The starting design is an 80-residue minibinder that lays its second and third helices against the strands and loops of a DUF302 domain-containing protein from the Rhizobium/Agrobacterium group.

Target sequence: MIDAVGGNDIKTLPKVFASWADVESAVHELVAAKSDIQRDTFENTRVLIRFASDRYPVPDKVCLGYWPNIRLCWSSTESTCEIEVNENQYEFYRFSDAASQITHVDVTRDDVLDEVRALLDGALLQVGG

Starting binder sequence: SPLSQEEQLELFQAIAAEILEKHAGKIKSEEDVDRIERELFVEFAKIKARAEREGVPFNEDVRRGATAIVLLLGAKLRSQ

Predicted complex (target, then binder):
């Protein structure tokens, strides 16, 4: 049930997702609620979820973006990281005190997941990236 | 005359700056960020529709720029 009021008690909610399965369920719900999400956008998101499962922490937020695309966001005290998925690309955004990073990778490249790994390792794992 | 991809981005950046100025000092909640997102979406969609009518490829950096603005506003809101 969605509250009609602009709730300001977000800080009282625990993390929305306990697992990547919860993330996938949230994506299914978003797609079911919004008919203009392209099939390829949904499929590309599922590929990303399967890739990220057991590898990265779950995102803090999953929602729709401007164009019918799907956004996965990770926030920390040091930086904000987001991947937006559309029918053709994974779009990566990272903002920190030092710099802004905006990068995109075509989903049809053979090395697309290697590129996504490099980006997410740098943003979420911070190990010798 | 048709807008080149570079002109599309310049046009969007100018419009986005006007939208941000209109809301300056008024961003108190995620609902306010959502409102700005909707305004940016309307303007980005107009540029995309114009590009389609003119037979010019749409500059995807317009869309990515809109996304970056929304993310930065959200981050700023959460850091208050």
């Amino acid at each position: 049930m969605i509250d009609a009021v602009g709730g300001n008690d977000i800080k009282t909610l625990p993390k929305v997702f306990a697992s990547w399965a919860d993330v996938e369920s949230a994506v299914h719900e978003l797609v079911a609620a919004k008919s203009d999400i392209q099939r390829d956008t949904f499929e590309n998101t599922r590929v990303l979820i399967r890739f990220a499962s057991d590898r990265y922490p779950v995102p803090d937020k999953v929602c729709l973006g401007y164009w019918p695309n799907i956004r996965l966001c990770w926030s920390s005290t040091e930086s904000t990281c987001e991947i937006e998925v559309n029918e053709n690309q994974y779009e990566f955004y990272r903002f920190s005190d030092a710099a802004s990073q905006i990068t995109h990778v075509d989903v049809t490249r053979d090395d697309v997941l290697d590129e996504v790994r490099a980006l997410l390792d740098g943003a979420l794992l911070q190990v010798g990236g | 005359s048709p807008l080149s991809q570079e002109e599309q981005l310049e046009l969007f950046q100018a419009i986005a700056a006007e939208i941000l100025e209109k809301h300056a000092g008024k961003i108190k909640s995620e609902e306010d960020v959502d409102r700005i997102e909707r305004e940016l979406f309307v303007e980005f969609a107009k540029i995309k529709a114009r590009a389609e009518r003119e037979g010019v490829p749409f500059n995807e950096d317009v869309r990515r720029g809109a996304t970056a603005i929304v993310l930065l506003l959200g981050a700023k809101l959460r850091s208050q």

All structures here are computer models, and every effect on binding is predicted from them rather than measured.

On binder helix 2, Glu37 and Phe41 lie against target Tyr66, Glu37 forms a salt bridge with target Arg71, and Phe44 and Lys48 meet target Trp67. On helix 3, Arg63 and Arg64 both pair with target Glu91, while Thr67, Leu71 and Leu72 cover the target's Tyr93 and Phe95. Substitutions are always in the binder, and each candidate is built on the running best, initially this design.

Q: What comes of leucine in place of Ala66 and glutamate in place of Leu71?

A: The candidate ranks far worse, and the model cannot place it reliably. Ala66 has no steady target contact, but Leu71 rests on target Glu82, Tyr93 and Phe95. A carboxylate there would plausibly repel Glu82, though added bulk at 66 may also matter.

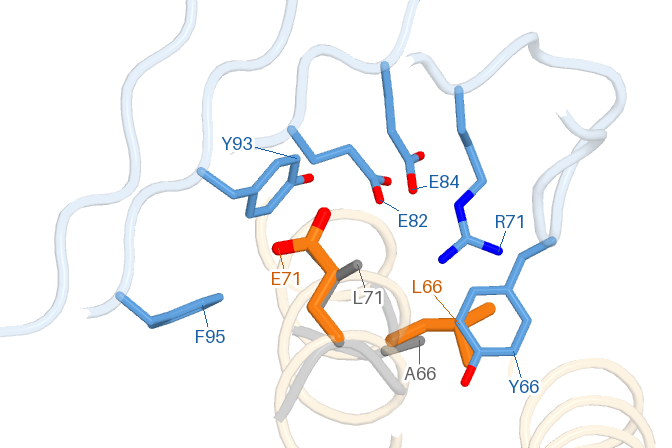
Glutamate in place of Leu71 and leucine in place of Ala66, overlaid on the earlier pose near target Glu82, Tyr93 and Phe95, with old side chains gray, new ones orange and target residues blue. Each close-up shows one of several predicted models, with close polar atoms joined by dashes; the description keeps to bonds found in a majority of the models.

Q: How about lysine in place of Leu71 and serine in place of Leu72?

A: The calculation strongly disfavors them and finds no dependable binding arrangement. Both leucines touch target Phe95, and a charged chain and a small hydroxyl group together probably cover that ring poorly.

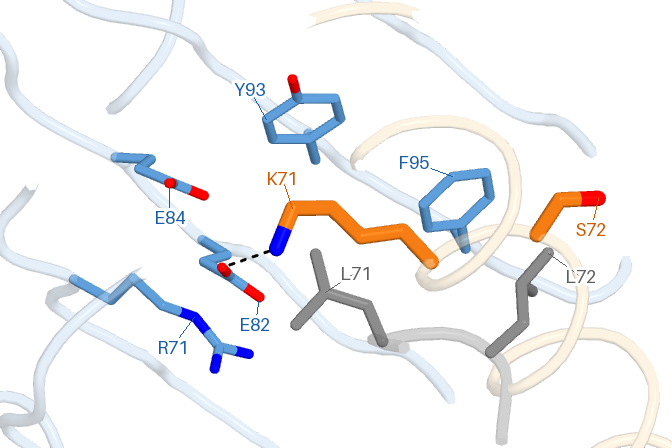
Lysine in place of Leu71 and serine in place of Leu72, near target Tyr93 and Phe95.

Q: What follows from leucine in place of Ala75 and arginine in place of Ser79?

A: This pair is expected to enhance affinity greatly and becomes the running best. Where Ala75 only grazes target Thr80, leucine reaches target Ser79 and Phe95. Binder position 79, previously without a steady partner, now hydrogen-bonds to the backbone of target Thr77 and Glu78 and forms a salt bridge with target Asp97. The binder's Ala68 and Arg78 also gain contacts, with target Phe95 and Ser76 respectively. Longer side chains seem to extend the interface, although their separate shares are unknown.

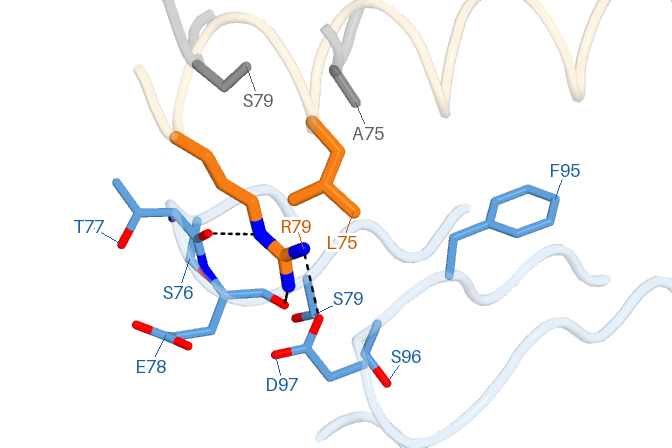
Leucine in place of Ala75 and arginine in place of Ser79, near target Thr77, Glu78, Phe95 and Asp97.

Q: How does the binder fare with tyrosine in place of Glu31 and threonine in place of Arg78?

A: It ranks far worse, with its placement uncertain. Glu31 has no regular target partner, whereas Arg78 lies along target residues 75 to 77 and hydrogen-bonds to the backbone of target Ser76 and Ser79. Threonine is probably too short to do the same.

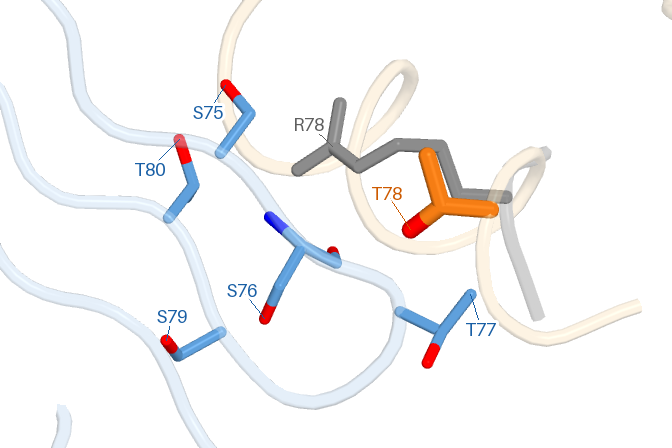
Threonine in place of Arg78, overlaid on the earlier pose near target Ser76 and Ser79.

Q: And with tyrosine in place of Glu30 and serine in place of Arg78?

A: This is heavily disfavored too, yielding no trustworthy complex. Glu30 also lacks steady target contact, so losing the arginine's backbone hydrogen bonds is the likely common cause, though neither candidate isolates it.

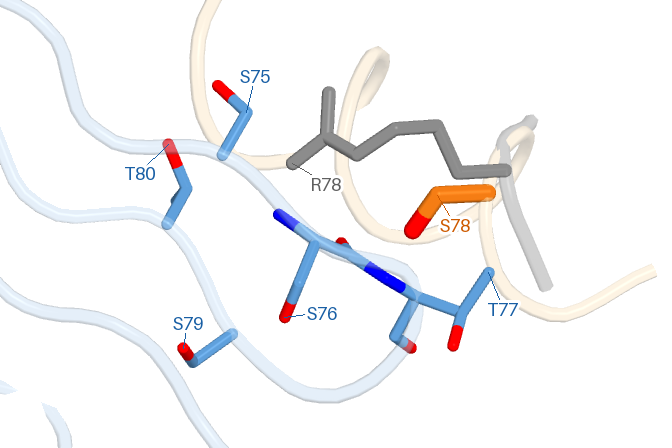
Serine in place of Arg78, overlaid on the earlier pose near target Ser76 and Thr77.

Q: What do methionine in place of Thr67 and serine in place of Arg79 do?

A: They are expected to reduce affinity sharply, and no clear binding mode emerges. Serine presumably surrenders the arginine's links to target Asp97 and the nearby backbone, while methionine may crowd target Tyr93, where Thr67 sits.

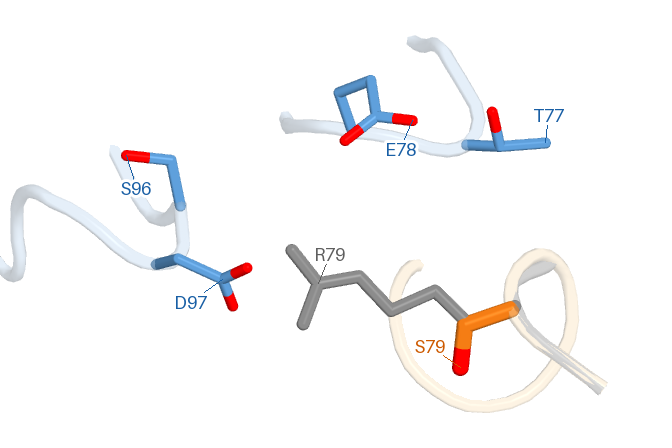
Serine in place of Arg79, overlaid on the earlier pose near target Glu78 and Asp97.

Q: What about tryptophan in place of Glu37 and glutamate in place of Arg63?

A: The result ranks far worse and cannot be positioned with confidence. The original residues form salt bridges with target Arg71 and Glu91, respectively. Neither replacement can keep its bridge, and the new glutamate may repel Glu91.

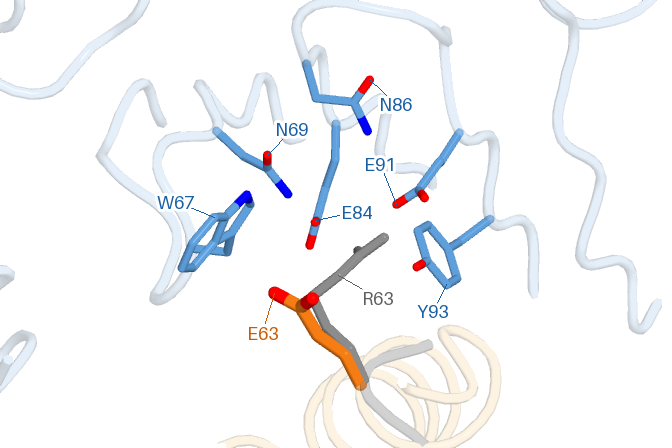
Glutamate in place of Arg63, overlaid on the earlier pose near target Trp67 and Glu91.

Q: What happens with alanine in place of Glu31 and glutamate in place of Gly65?

A: The calculation strongly disfavors the pair and leaves the pose unresolved. Neither original residue steadily touches the target, so the contacts do not explain this. An effect on the binder's own fold is possible.

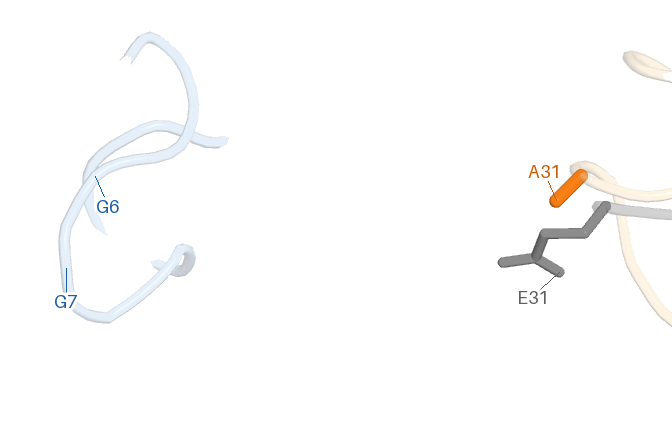
Alanine in place of Glu31, with target Gly6 and Gly7.

Q: How do lysine in place of Arg38 and methionine in place of Phe41 compare?

A: The ranking is essentially unchanged, and neither is kept. Lysine loses only a glancing touch on target Tyr66, and the nonpolar methionine still lies against that ring. Elsewhere, binder Phe44 and Arg63 gain contact with it, while Arg78 loses its packing against target Ser76.

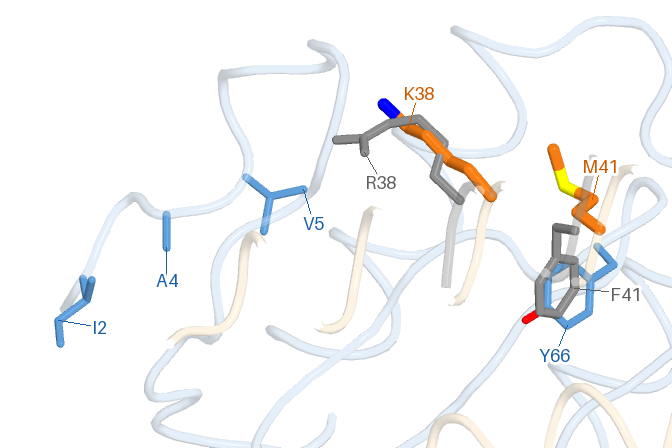
Lysine in place of Arg38 and methionine in place of Phe41, near target Tyr66.

Q: What comes of tyrosine in place of both Arg64 and Arg79?

A: Predicted affinity falls steeply, with no convincing pose. Arg64 hydrogen-bonds to target Gln89, pairs with target Glu91 and leans on target Tyr93 and His104. Uncharged tyrosines can replace neither that salt bridge nor the one from Arg79 to target Asp97, a likely reason for the drop.

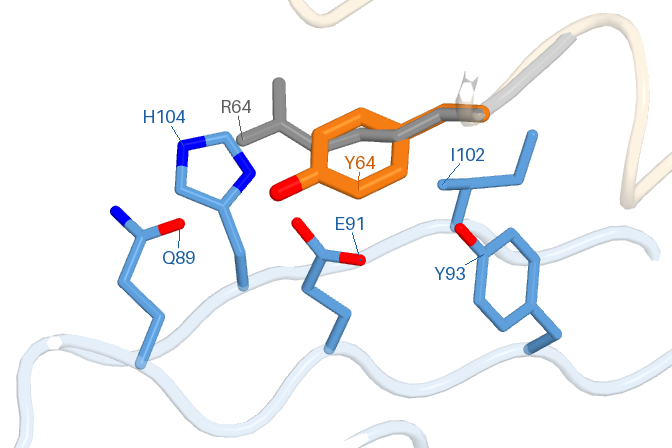
Tyrosine in place of Arg64, overlaid on the earlier pose near target Gln89, Glu91 and His104.

Q: How about phenylalanine in place of Arg63 and glutamine in place of Arg79?

A: This candidate ranks far worse, and its position is again doubtful. Phenylalanine might still meet target Trp67 and glutamine can donate hydrogen bonds, but neither offers a positive charge to target Glu91 or Asp97.

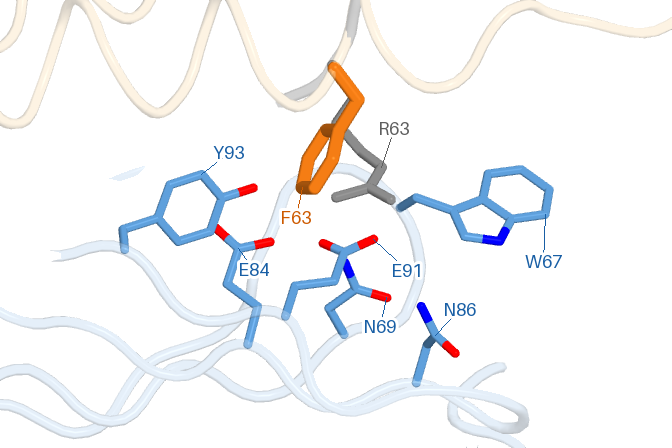
Phenylalanine in place of Arg63, overlaid on the earlier pose near target Trp67 and Glu91.

Q: What is the effect of alanine in place of Glu31 and lysine in place of Leu72?

A: They are strongly disfavored, leaving no reliable interface to inspect. Leu72 touches target Phe95, where a charge may be unwelcome. However, both candidates carrying Ala31 fare badly, so Glu31 may matter despite lacking steady target contact.

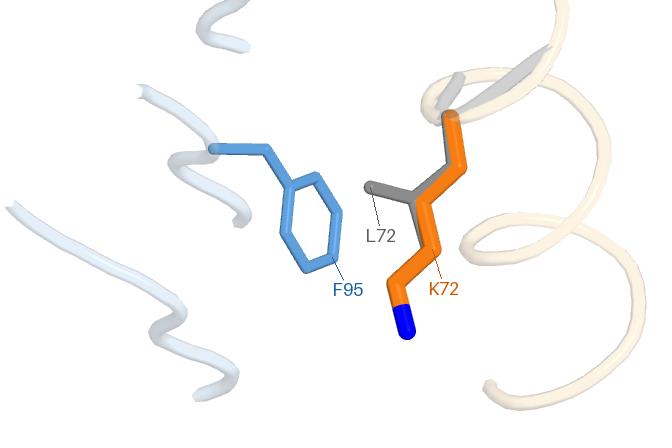
Lysine in place of Leu72, overlaid on the earlier pose near target Phe95.

Q: What about isoleucine in place of Phe41 and glutamine in place of Leu72?

A: The calculation favors this candidate, making it the running best. Isoleucine keeps the contact with target Tyr66, glutamine keeps that with target Phe95, and binder Ala68 now reaches target Ile102. Position 72 evidently tolerates a neutral polar group, but these similar contacts do not show which substitution helps.

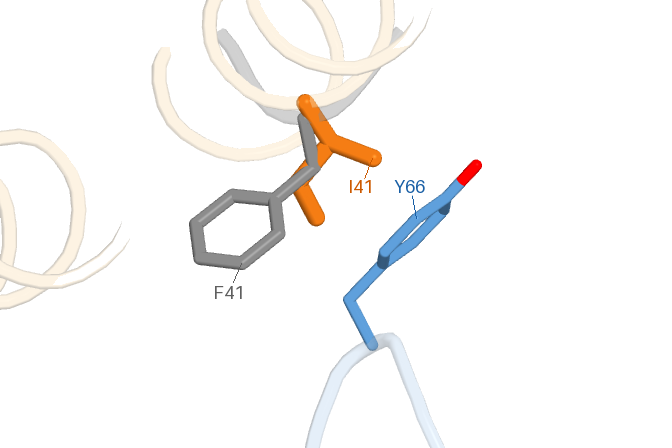
Isoleucine in place of Phe41, beside target Tyr66.

Q: How does the binder fare with isoleucine in place of Phe44 and histidine in place of Leu75?

A: It ranks worse. Position 44 still meets target Tyr66 and Trp67, and position 75 still meets target Ser79 and Phe95. Binder Arg78, however, trades its backbone hydrogen bonds to target Ser76 and Ser79 for a bond to target Thr80. The more polar histidine may unsettle this neighborhood.

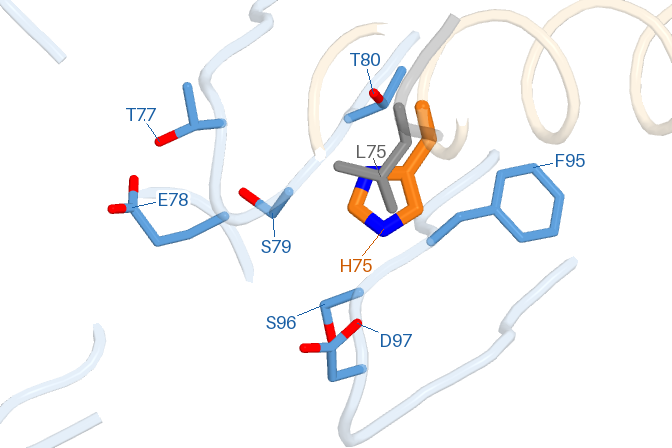
Histidine in place of Leu75, near target Ser79, Thr80 and Phe95.

Q: What follows from phenylalanine in place of Ile41 and valine in place of Phe44?

A: Together they are expected to enhance affinity, and both enter the running best. The restored Phe41 spans target Tyr66 and Trp67, while Val44 keeps only Trp67. Binder Arg38 gains contact with target Tyr66, and binder Phe58 with target Trp67. The smaller valine perhaps lets its neighbors settle around these rings.

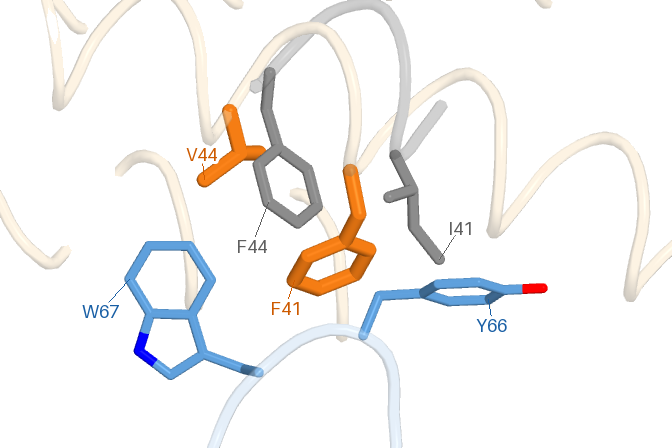
Phenylalanine in place of Ile41 and valine in place of Phe44, beside target Tyr66 and Trp67.

Q: What do serine in place of Thr67 and histidine in place of Leu71 do?

A: They rank far worse. Serine still touches target Tyr93, and histidine retains leucine's partners while adding a hydrogen bond to target Glu82. Yet binder Phe58 leaves target Trp67, and Arg78 loses its bond to the backbone of target Ser79. The new hydrogen bond apparently cannot repay the lost nonpolar surface and contacts.

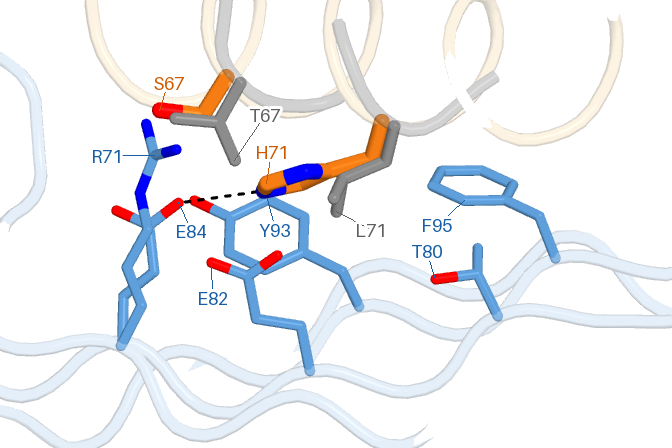
Serine in place of Thr67 and histidine in place of Leu71, near target Glu82, Tyr93 and Phe95.

Q: What happens with arginine in place of Glu37 and methionine in place of Phe41?

A: The pair is disfavored by the calculation. Arg37 loses the salt bridge to target Arg71 and only brushes target Tyr66, while Met41 holds Tyr66 but misses target Trp67. Methionine's earlier tolerance points toward the charge reversal, though its surroundings now differ.

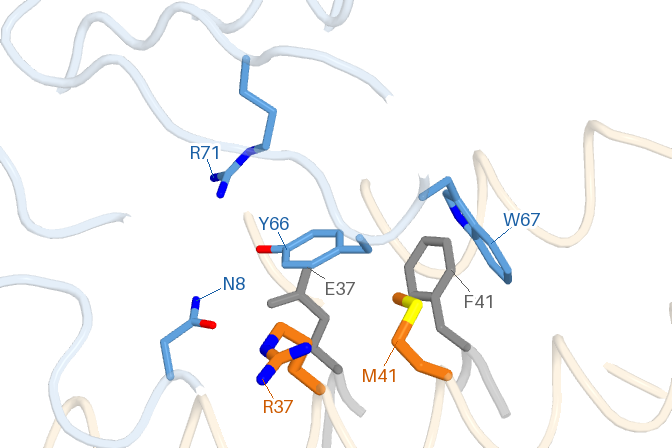
Arginine in place of Glu37 and methionine in place of Phe41, near target Tyr66, Trp67 and Arg71.

Q: How about lysine in place of Arg38 and alanine in place of Leu75?

A: These are expected to reduce affinity. Lysine preserves contact with target Tyr66, but alanine falls short of target Ser79 and Phe95, and binder Arg78 again exchanges its backbone bonds for one to target Thr80. Losing the leucine is the likelier cause.

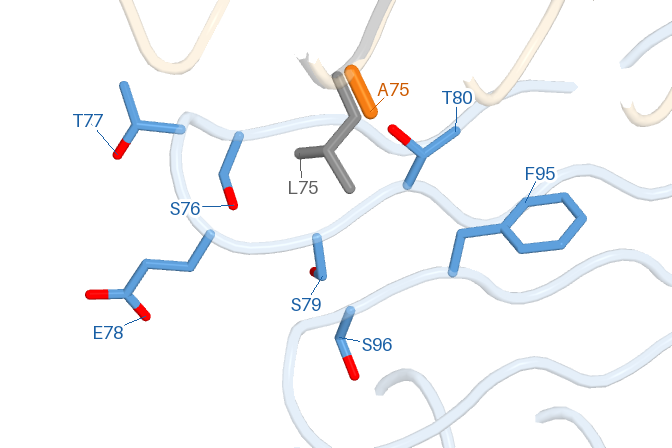
Alanine in place of Leu75, near target Ser79, Thr80 and Phe95.

Q: What comes of tyrosine in place of Arg63 and phenylalanine in place of Gln72?

A: The candidate ranks far worse. Arg63 engages target Trp67 and Glu91, and Gln72 touches target Phe95, but neither new ring finds a steady partner. The binder shifts, and helix 2 loses contacts with target Tyr66 and Trp67. The missing salt bridge may contribute, as with the other replacements of Arg63.

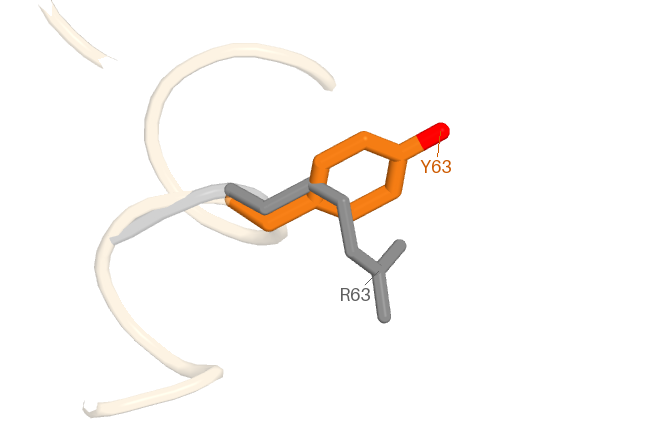
Tyrosine in place of Arg63, with the old binder overlaid on the new pose.

The best design overall ranks far better than the start. It carries valine in place of Phe44, glutamine in place of Leu72, leucine in place of Ala75 and arginine in place of Ser79.

Final binder sequence: SPLSQEEQLELFQAIAAEILEKHAGKIKSEEDVDRIERELFVEVAKIKARAEREGVPFNEDVRRGATAIVLQLGLKLRRQ

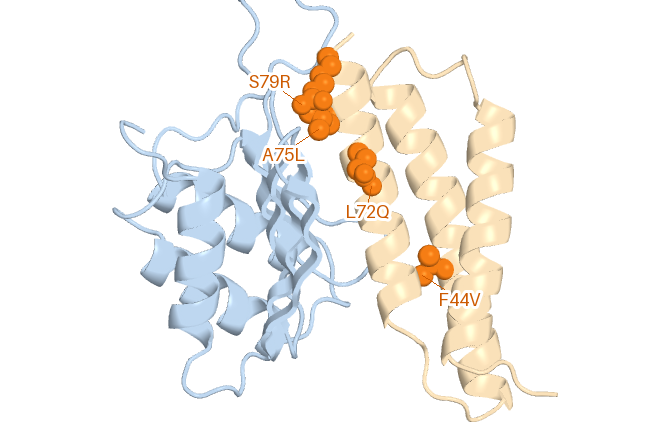
The whole final complex, with the target pale blue, the binder pale orange and side chains that differ from the start as orange spheres.

Because substitutions come in pairs, preferences at single positions remain inferences. At the center, the predictions favor nonpolar cover for target Tyr93 and Phe95, supplied by binder Leu71 and Leu75 with support from Thr67 and Ala68. Glutamine is acceptable at binder position 72. Around target Tyr66 and Trp67, they favor a binder with aromatic Phe41 beside compact Val44.

Around these patches, the predictions favor matched charges: binder Glu37 for target Arg71, binder Arg63 and Arg64 for target Glu91, and binder Arg79 for target Asp97. They also favor long hydrogen-bond donors at binder positions 78 and 79, where arginines reach the target's loop backbone. They argue against removing or reversing these charges, putting polar or charged side chains at binder position 71, and making position 75 small or polar.